Tuning a nanobody against an antibiotic biosynthesis monooxygenase

The starting design was a 126-residue nanobody that sat across a helical patch and a neighboring strand of an antibiotic biosynthesis monooxygenase from Pseudomonadota. Every structure and binding outcome here came from computation, not experiment.

Target sequence: MIIVAGYLTVDPGQLTTFERAIAEVVDTVRKEDGCLHYSVLAEDRERGRINVTEVWRDQAAVDTHLAQPWIKDLFARVLPLIKSTDAPIYEVVGVRERHG

Starting nanobody: QVQLQESGGGLVQAGGSLTLSCAVSGLTVSSNPMGWFRQAPGKEREFVAAIRSGSGRTYYTDSVKGRFTISRDNAKNTVFLQMNSLKPEDTAVYYCAANPVLYNSGGALSYFVAYWGQGTQVTVSS

Here is the predicted structure of the unmutated complex.
């Protein structure tokens, strides 16, 4: 299991542009085999801070996701808007049921 | 406008060392993943090394592990590639990359890069 969790920052004036690009693909990403969770949402509009949380079954699912043809188009539109990235990738060794 | 400017390339004898620098403007190197790629004559551009934003965790292609070190100087907004124990096979144009994304496609390492530098030539003589 792979988790990506943290923040992206864009210029606040570019935030709406970023959000529109994500909105075009989010439903497609959530239907991909091995996508367990996908959320890319503004947290602080004045600072242009975006919360990122992704959960993938395994590295193969992440690799397949990144190889999709529409990902190249998405990245061409959004990567130039990003000012900072602090969203590490976690390799998860196990999952426990919530107690109760 | 994001600009990446490599320097430090040159001619060096096998077994020698060289340090490449990449001066970055328009992006903060501490806050964005950065990397180095290389392209030998007649070959496709290939991944060499990357450094993650935040943690600073580093990644290397197998052929350079233990010989090359990627690092950054946040105050100078500069990324470095220290190359030790150089071999003729390391001869290539070396490119600085901003926001590289690496993935496996069909058993091969593939990549997408938001910004490239102009490249600096490294030539290792035997």
């Amino acid at each position: 299991m792979i988790i990506v969790a943290g923040y992206l920052t864009v210029d606040p004036g570019q935030l709406t542009t970023f959000e529109r690009a994500i909105a075009e693909v989010v439903d497609t990403v959530r239907k991909e085999d091995g996508c367990l969770h996908y959320s890319v949402l503004a947290e602080d509009r004045e600072r242009g801070r975006i919360n990122v949380t992704e959960v993938w079954r395994d590295q193969a699912a992440v690799d397949t996701h990144l190889a999709q043809p529409w990902i190249k188009d998405l990245f061409a539109r959004v990567l130039p808007l990003i000012k900072s990235t602090d969203a590490p990738i976690y390799e998860v060794v196990g999952v426990r049921e919530r107690h109760g | 406008q994001v600009q990446l400017q490599e320097s430090g390339g040159g001619l060096v004898q096998a077994g020698g060392s060289l340090t490449l620098s990449c001066a970055v403007s328009g992006l903060t190197v501490s806050s964005n993943p950065m990397g180095w790629f290389r392209q030998a004559p007649g070959k496709e551009r290939e991944f060499v090394a990357a450094i993650r934003s935040g943690s600073g965790r580093t990644y290397y292609t197998d052929s350079v592990k233990g010989r090359f070190t990627i690092s950054r100087d946040n105050a100078k907004n500069t990324v470095f590639l220290q190359m030790n124990s150089l071999k003729p096979e390391d001869t290539a144009v070396y490119y600085c990359a901003a926001n590289p994304v690496l993935y496996n496609s069909g058993g091969a390492l593939s990549y997408f890069v938001a910004y490239w530098g102009q490249g600096t030539q490294v030539t290792v003589s035997s």

Residues are numbered sequentially along each chain, not by an antibody scheme. The binder's CDR1 and CDR2 loops met the strand, where S31 and S53 hydrogen-bonded to the backbone of target T85, and N32 to that of target K83. In CDR3, V101, Y103, F112, A114 and Y115 covered a largely nonpolar surface formed by target L66, A67, K72, F75, L79 and P80. This design was the first baseline.

Trial 1 changed S to I at binder position 53. The short version: likely worse binding. The hydrogen bond to the backbone of target T85 gave way to an uncertain pose, perhaps because branched isoleucine was too bulky beside the strand.

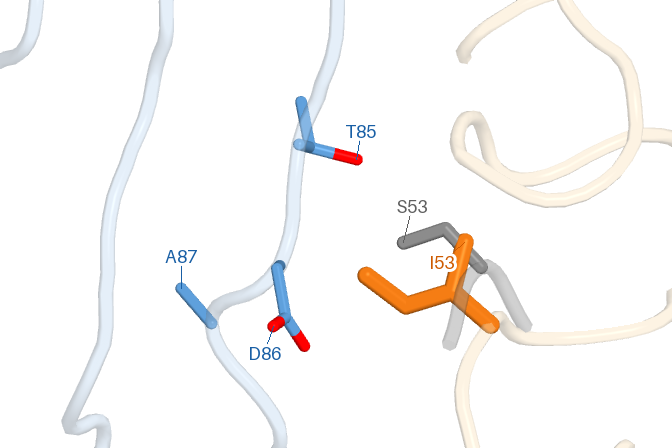
S to I at position 53 near target T85, D86 and A87, with the old side chain gray, the new one orange and target residues blue. The close-ups each come from a single predicted structure, whose polar contacts are dashed; the description keeps to bonds found in a majority of the models.

Trial 2, S to M at position 105 in CDR3, was predicted to destabilize the complex. Serine had only grazed target A67, and the variant could not be placed reliably. So light a contact did little to explain the loss.

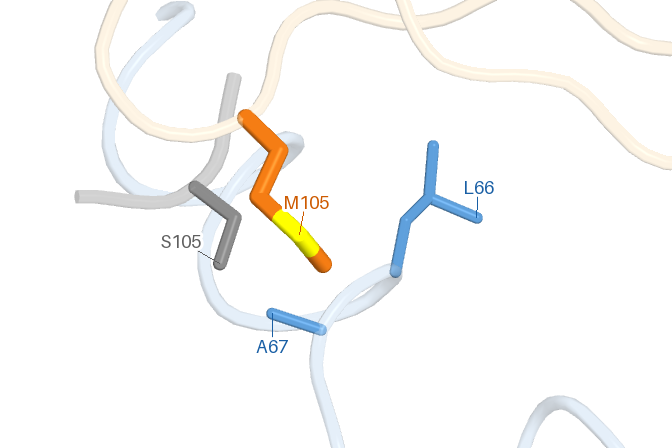
S to M at position 105, with target L66 and A67.

What Y to I at position 103 did in trial 3, basically, was reduce predicted binding. Tyrosine had rested against target L66 and A67, while the variant found no convincing pose. Isoleucine may have lacked the ring's reach and flat face.

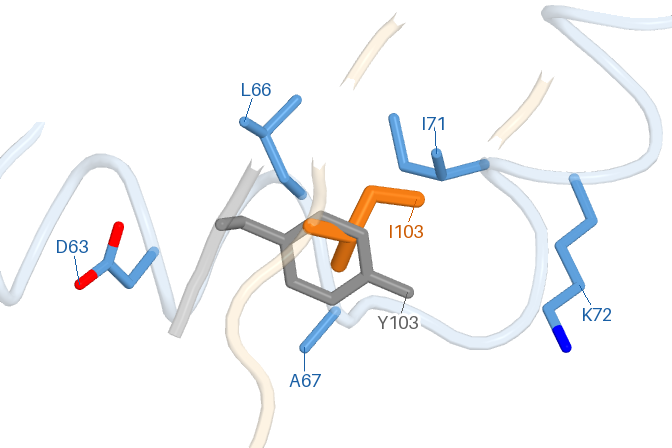
Y to I at position 103, with target D63, L66 and A67.

My read on trial 4, N to E at position 32: probably a loss in predicted affinity. Asparagine had hydrogen-bonded to the backbone of target K83, and glutamate left the pose unresolved. A charge may have been costly so close to the strand.

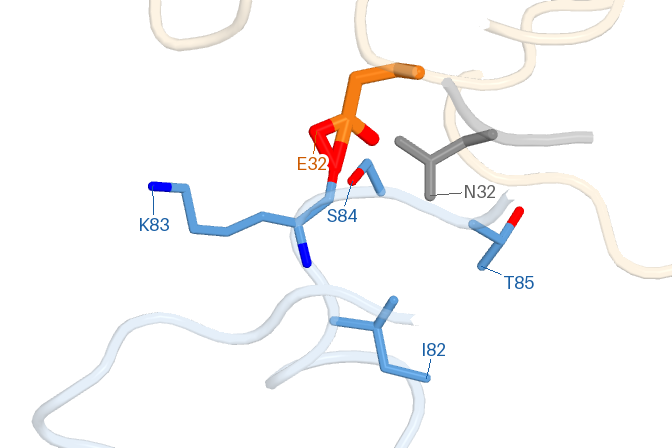
N to E at position 32, with target K83, S84 and T85.

Trial 5 combined G to R at position 54 with N to R at position 104. In short, predicted binding improved. Glycine had made no steady contact, whereas R54 lay against target D86 and formed a salt bridge. N104 had packed against target D63 and bonded to it through its own backbone, but R104 only brushed it. Positive charge plausibly suited these acidic neighbors, though neither change could take sole credit. Both entered the baseline.

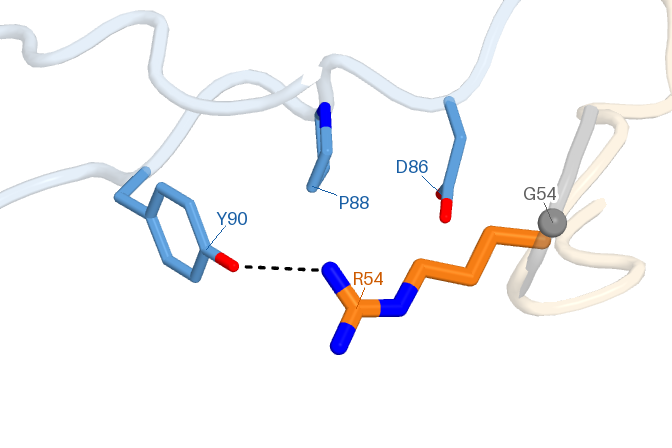
G to R at position 54, with target D86, P88 and Y90.

Trial 6, L to P at position 27 in CDR1, left the modelled complex about as stable as before. Leucine had leaned on target K83 and proline made no lasting contact, suggesting that this packing mattered little. The baseline kept leucine.

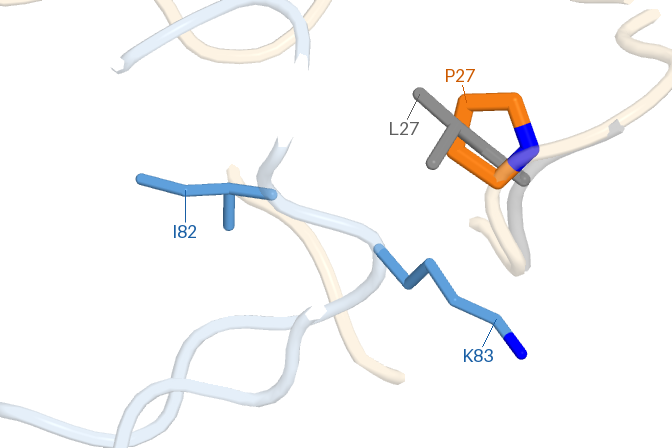
L to P at position 27, with target I82 and K83.

What F to Y at position 112 did in trial 7 was boost predicted binding greatly. Phenylalanine had nestled against target I71, K72 and F75. Tyrosine kept those contacts, packed against target L66 and hydrogen-bonded to its backbone, presumably through the added hydroxyl. Nearby, binder Y103 gained packing against target D63, and the backbone of binder R104 bonded to that same aspartate. Y112 joined the baseline.

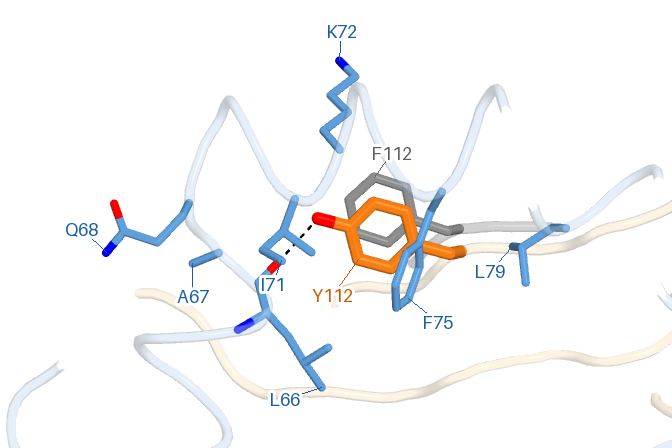
F to Y at position 112, with target L66, I71, K72 and F75.

My read on trial 8, S to T at position 31: probably no real difference in computed affinity. Both residues made the same backbone-to-backbone hydrogen bond with target T85, which an extra methyl group need not disturb. Serine stayed.

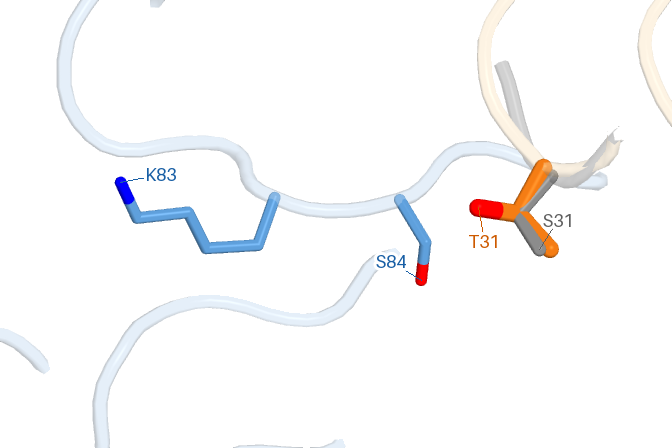
S to T at position 31, with target K83 and S84.

Trial 9 changed Y to E at position 112. The short version: much worse predicted binding. Tyrosine had engaged target L66, I71, K72 and F75, but glutamate yielded no dependable pose. A carboxylate was probably a poor substitute for a ring on this mostly nonpolar surface, even with a lysine nearby.

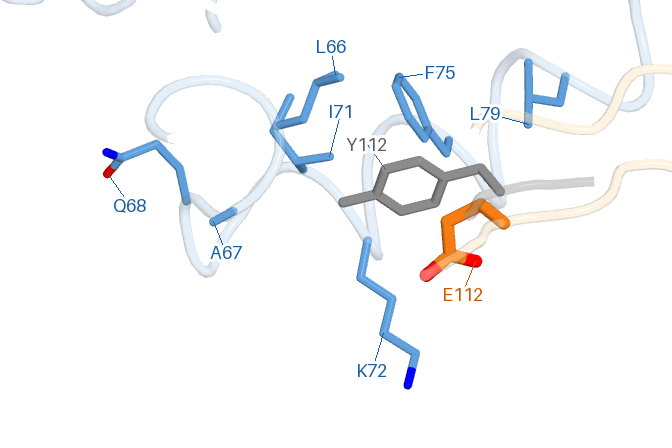
Y to E at position 112, with target L66, I71, K72 and F75.

Trial 10, L to Y at position 102 in CDR3, destabilized the modelled complex. Either residue only skimmed target L66. Binder Y103 lost its packing against target D63 while binder S31 gained some against target S84, so the cost may have been indirect.

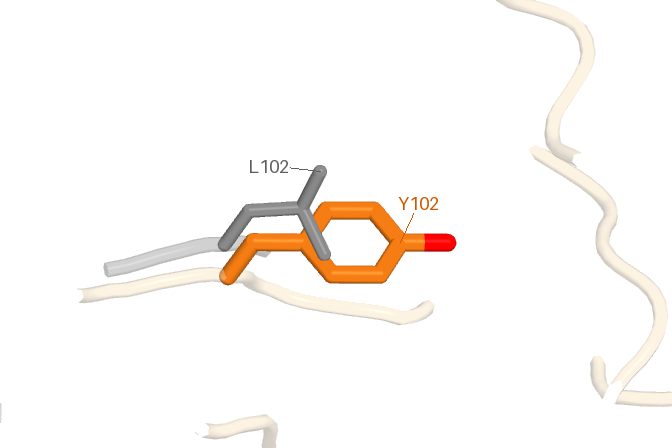
L to Y at position 102, with no target residue close enough to draw.

In trial 11, G to R at position 26 in CDR1 basically left predicted binding as it was. Glycine's backbone had hydrogen-bonded to target K83, and arginine held no steady contact. Binder S31 gained packing against target S84, possibly compensating. The change was not kept.

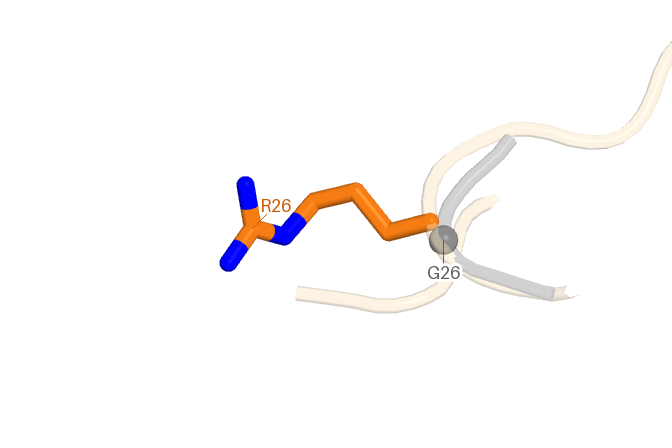
G to R at position 26, with no target residue close enough to draw.

Trial 12 paired L to Y at position 102 with R to N at position 104. My read: probably a large loss in predicted affinity. L102 had grazed target L66 and the R104 backbone had bonded to target D63, but the variant had no trustworthy pose. Y102 alone had cost less, hinting that arginine helped at 104 in this setting.

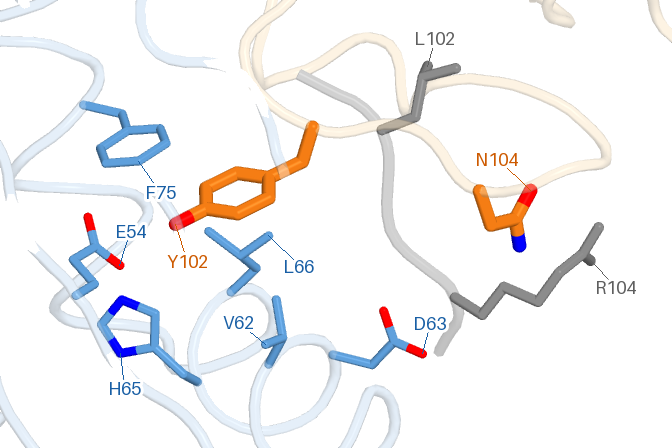
L to Y at position 102 and R to N at position 104, laid onto the earlier design's pose, with target D63, L66 and F75.

Trial 13 changed Y to W at position 112. In short, binding was expected to worsen. Tryptophan kept the hydrogen bond to target L66 and the contacts with target I71, K72 and F75. However, it no longer packed against L66, and binder V101 lost its packing against F75. The larger ring apparently fitted less well.

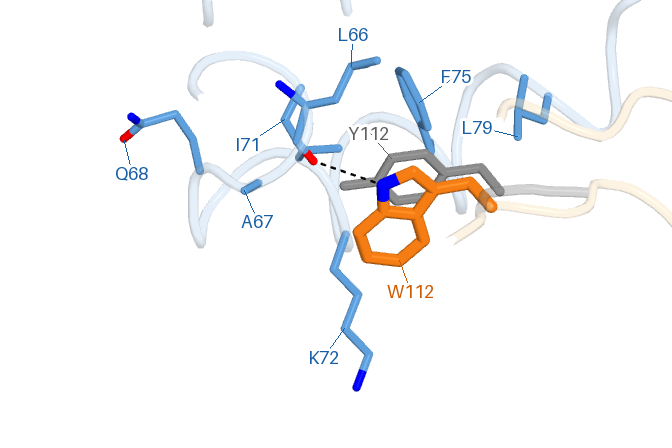
Y to W at position 112, with target L66, I71, K72 and F75.

Trial 14, N to V at position 99 in CDR3, was predicted to destabilize the complex severely. Asparagine had hydrogen-bonded to target T85, while valine made no stable contact and the pose shifted. Binder S31 and N32 lost their hydrogen bonds to the strand, and binder L27 its packing there. Binder P100 settled against target F75 and L79, and binder S31 against target K83, evidently without making up the loss. Asparagine may have helped keep the loops aligned.

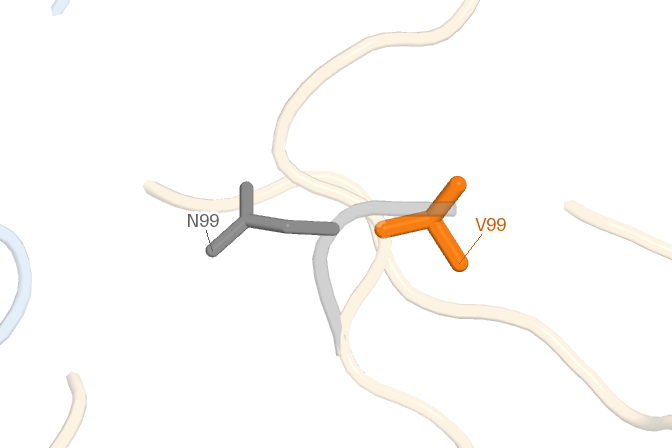
N to V at position 99, with the old binder laid onto the new pose and no target residue close enough to draw.

What R to V at position 52 in CDR2 did in trial 15 was boost predicted binding. Arginine had rested on target P88, whereas valine had no steady partner. Binder S31 gained packing against target S84, but binder N99 lost its bond to target T85 and binder Y103 its packing against target D63. These contacts did not explain the gain. V52 was carried forward.

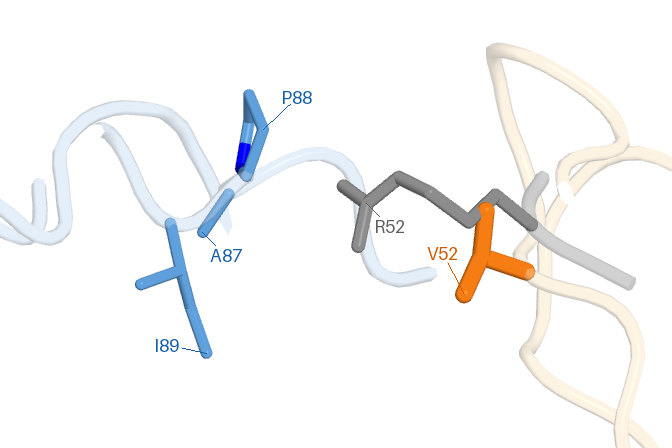
R to V at position 52, with target A87, P88 and I89.

My read on trial 16, N to L at position 32: probably a gain in computed affinity. Leucine traded the hydrogen bond to the backbone of target K83 for packing along K83, S84 and T85. Binder S53 gained a hydrogen bond to T85, although binder P33 lost its packing there and binder V101 came off target L66. Given glutamate's earlier result, this position seemed to prefer uncharged side chains, especially a nonpolar one. L32 entered the baseline.

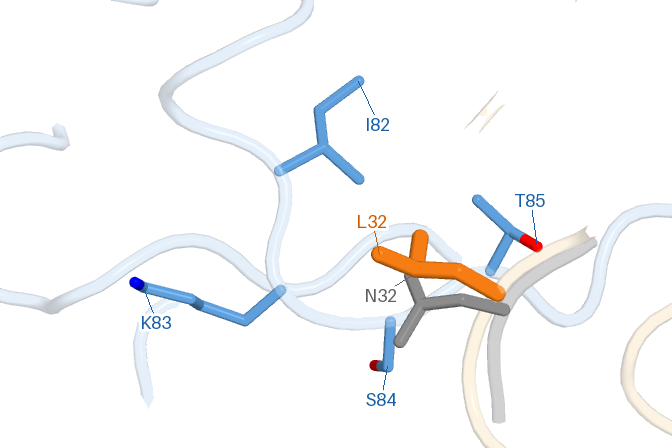
N to L at position 32, with target K83, S84 and T85.

Trial 17 changed Y to I at position 112. The short version: worse expected binding. Isoleucine kept target K72 and F75 and reached L79, but gave up I71 and the bond to the L66 backbone. Binder V101 regained its packing against target L66. Nonpolar bulk alone seemed unable to replace tyrosine's ring and hydroxyl.

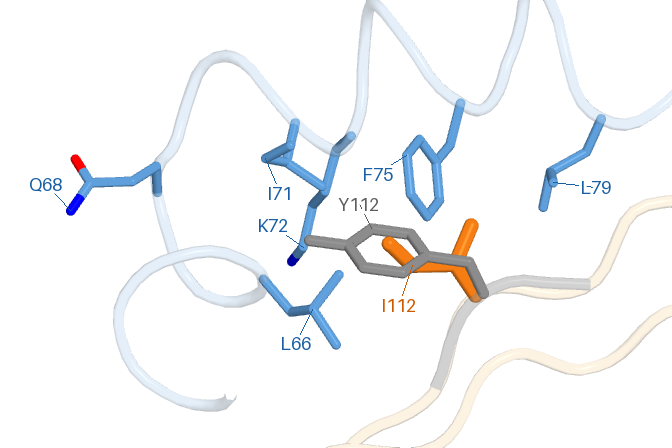
Y to I at position 112, with target L66, I71, K72, F75 and L79.

Trial 18, G to R at position 26 together with V to G at position 101, greatly destabilized the modelled complex. G26 had lightly touched target K83, and V101 had covered target F75 and L79. The variant's placement was uncertain. Since R26 alone had been about neutral on an earlier baseline, losing valine's nonpolar side chain was the likelier cause.

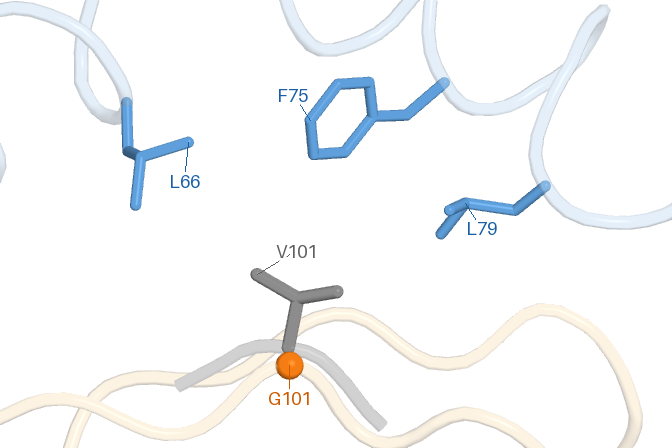
V to G at position 101, laid onto the earlier design's pose, with target L66, F75 and L79.

The best design was the baseline from trial 16, carrying L32, V52, R54, R104 and Y112. It had a confidently modelled interface and was predicted to bind far better than the start.

Final nanobody: QVQLQESGGGLVQAGGSLTLSCAVSGLTVSSLPMGWFRQAPGKEREFVAAIVSRSGRTYYTDSVKGRFTISRDNAKNTVFLQMNSLKPEDTAVYYCAANPVLYRSGGALSYYVAYWGQGTQVTVSS

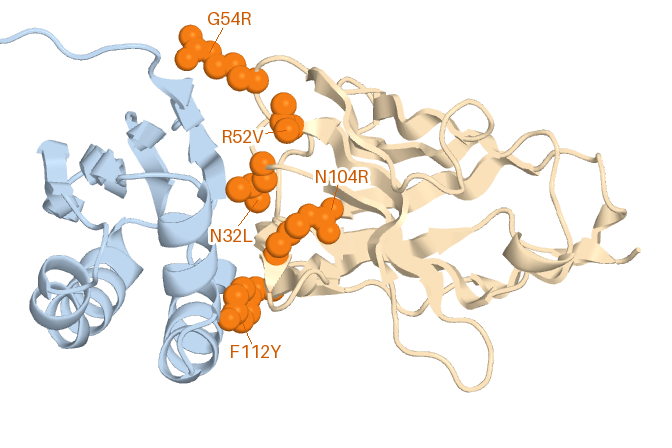
The whole final complex, with the target pale blue, the binder pale orange and side chains that differ from the start as orange spheres.

On the target's helical patch, the predictions favored tyrosine at binder position 112, pairing ring packing with a hydrogen bond to the backbone of target L66. They also favored keeping the ring at 103 and probably the nonpolar valine at 101. Along the strand, they favored leucine at 32, a small polar serine at 53 and asparagine at 99, with the backbone bond at 31 intact. Arginines at 54 and 104 were favored as a pair near target D86 and D63, and valine at 52 for unclear reasons. The predictions argued against glutamate at 32 or 112, isoleucine at 53 or 103, a larger ring or an aliphatic side chain at 112, valine at 99, and the bulkier replacements tried at 102 and 105.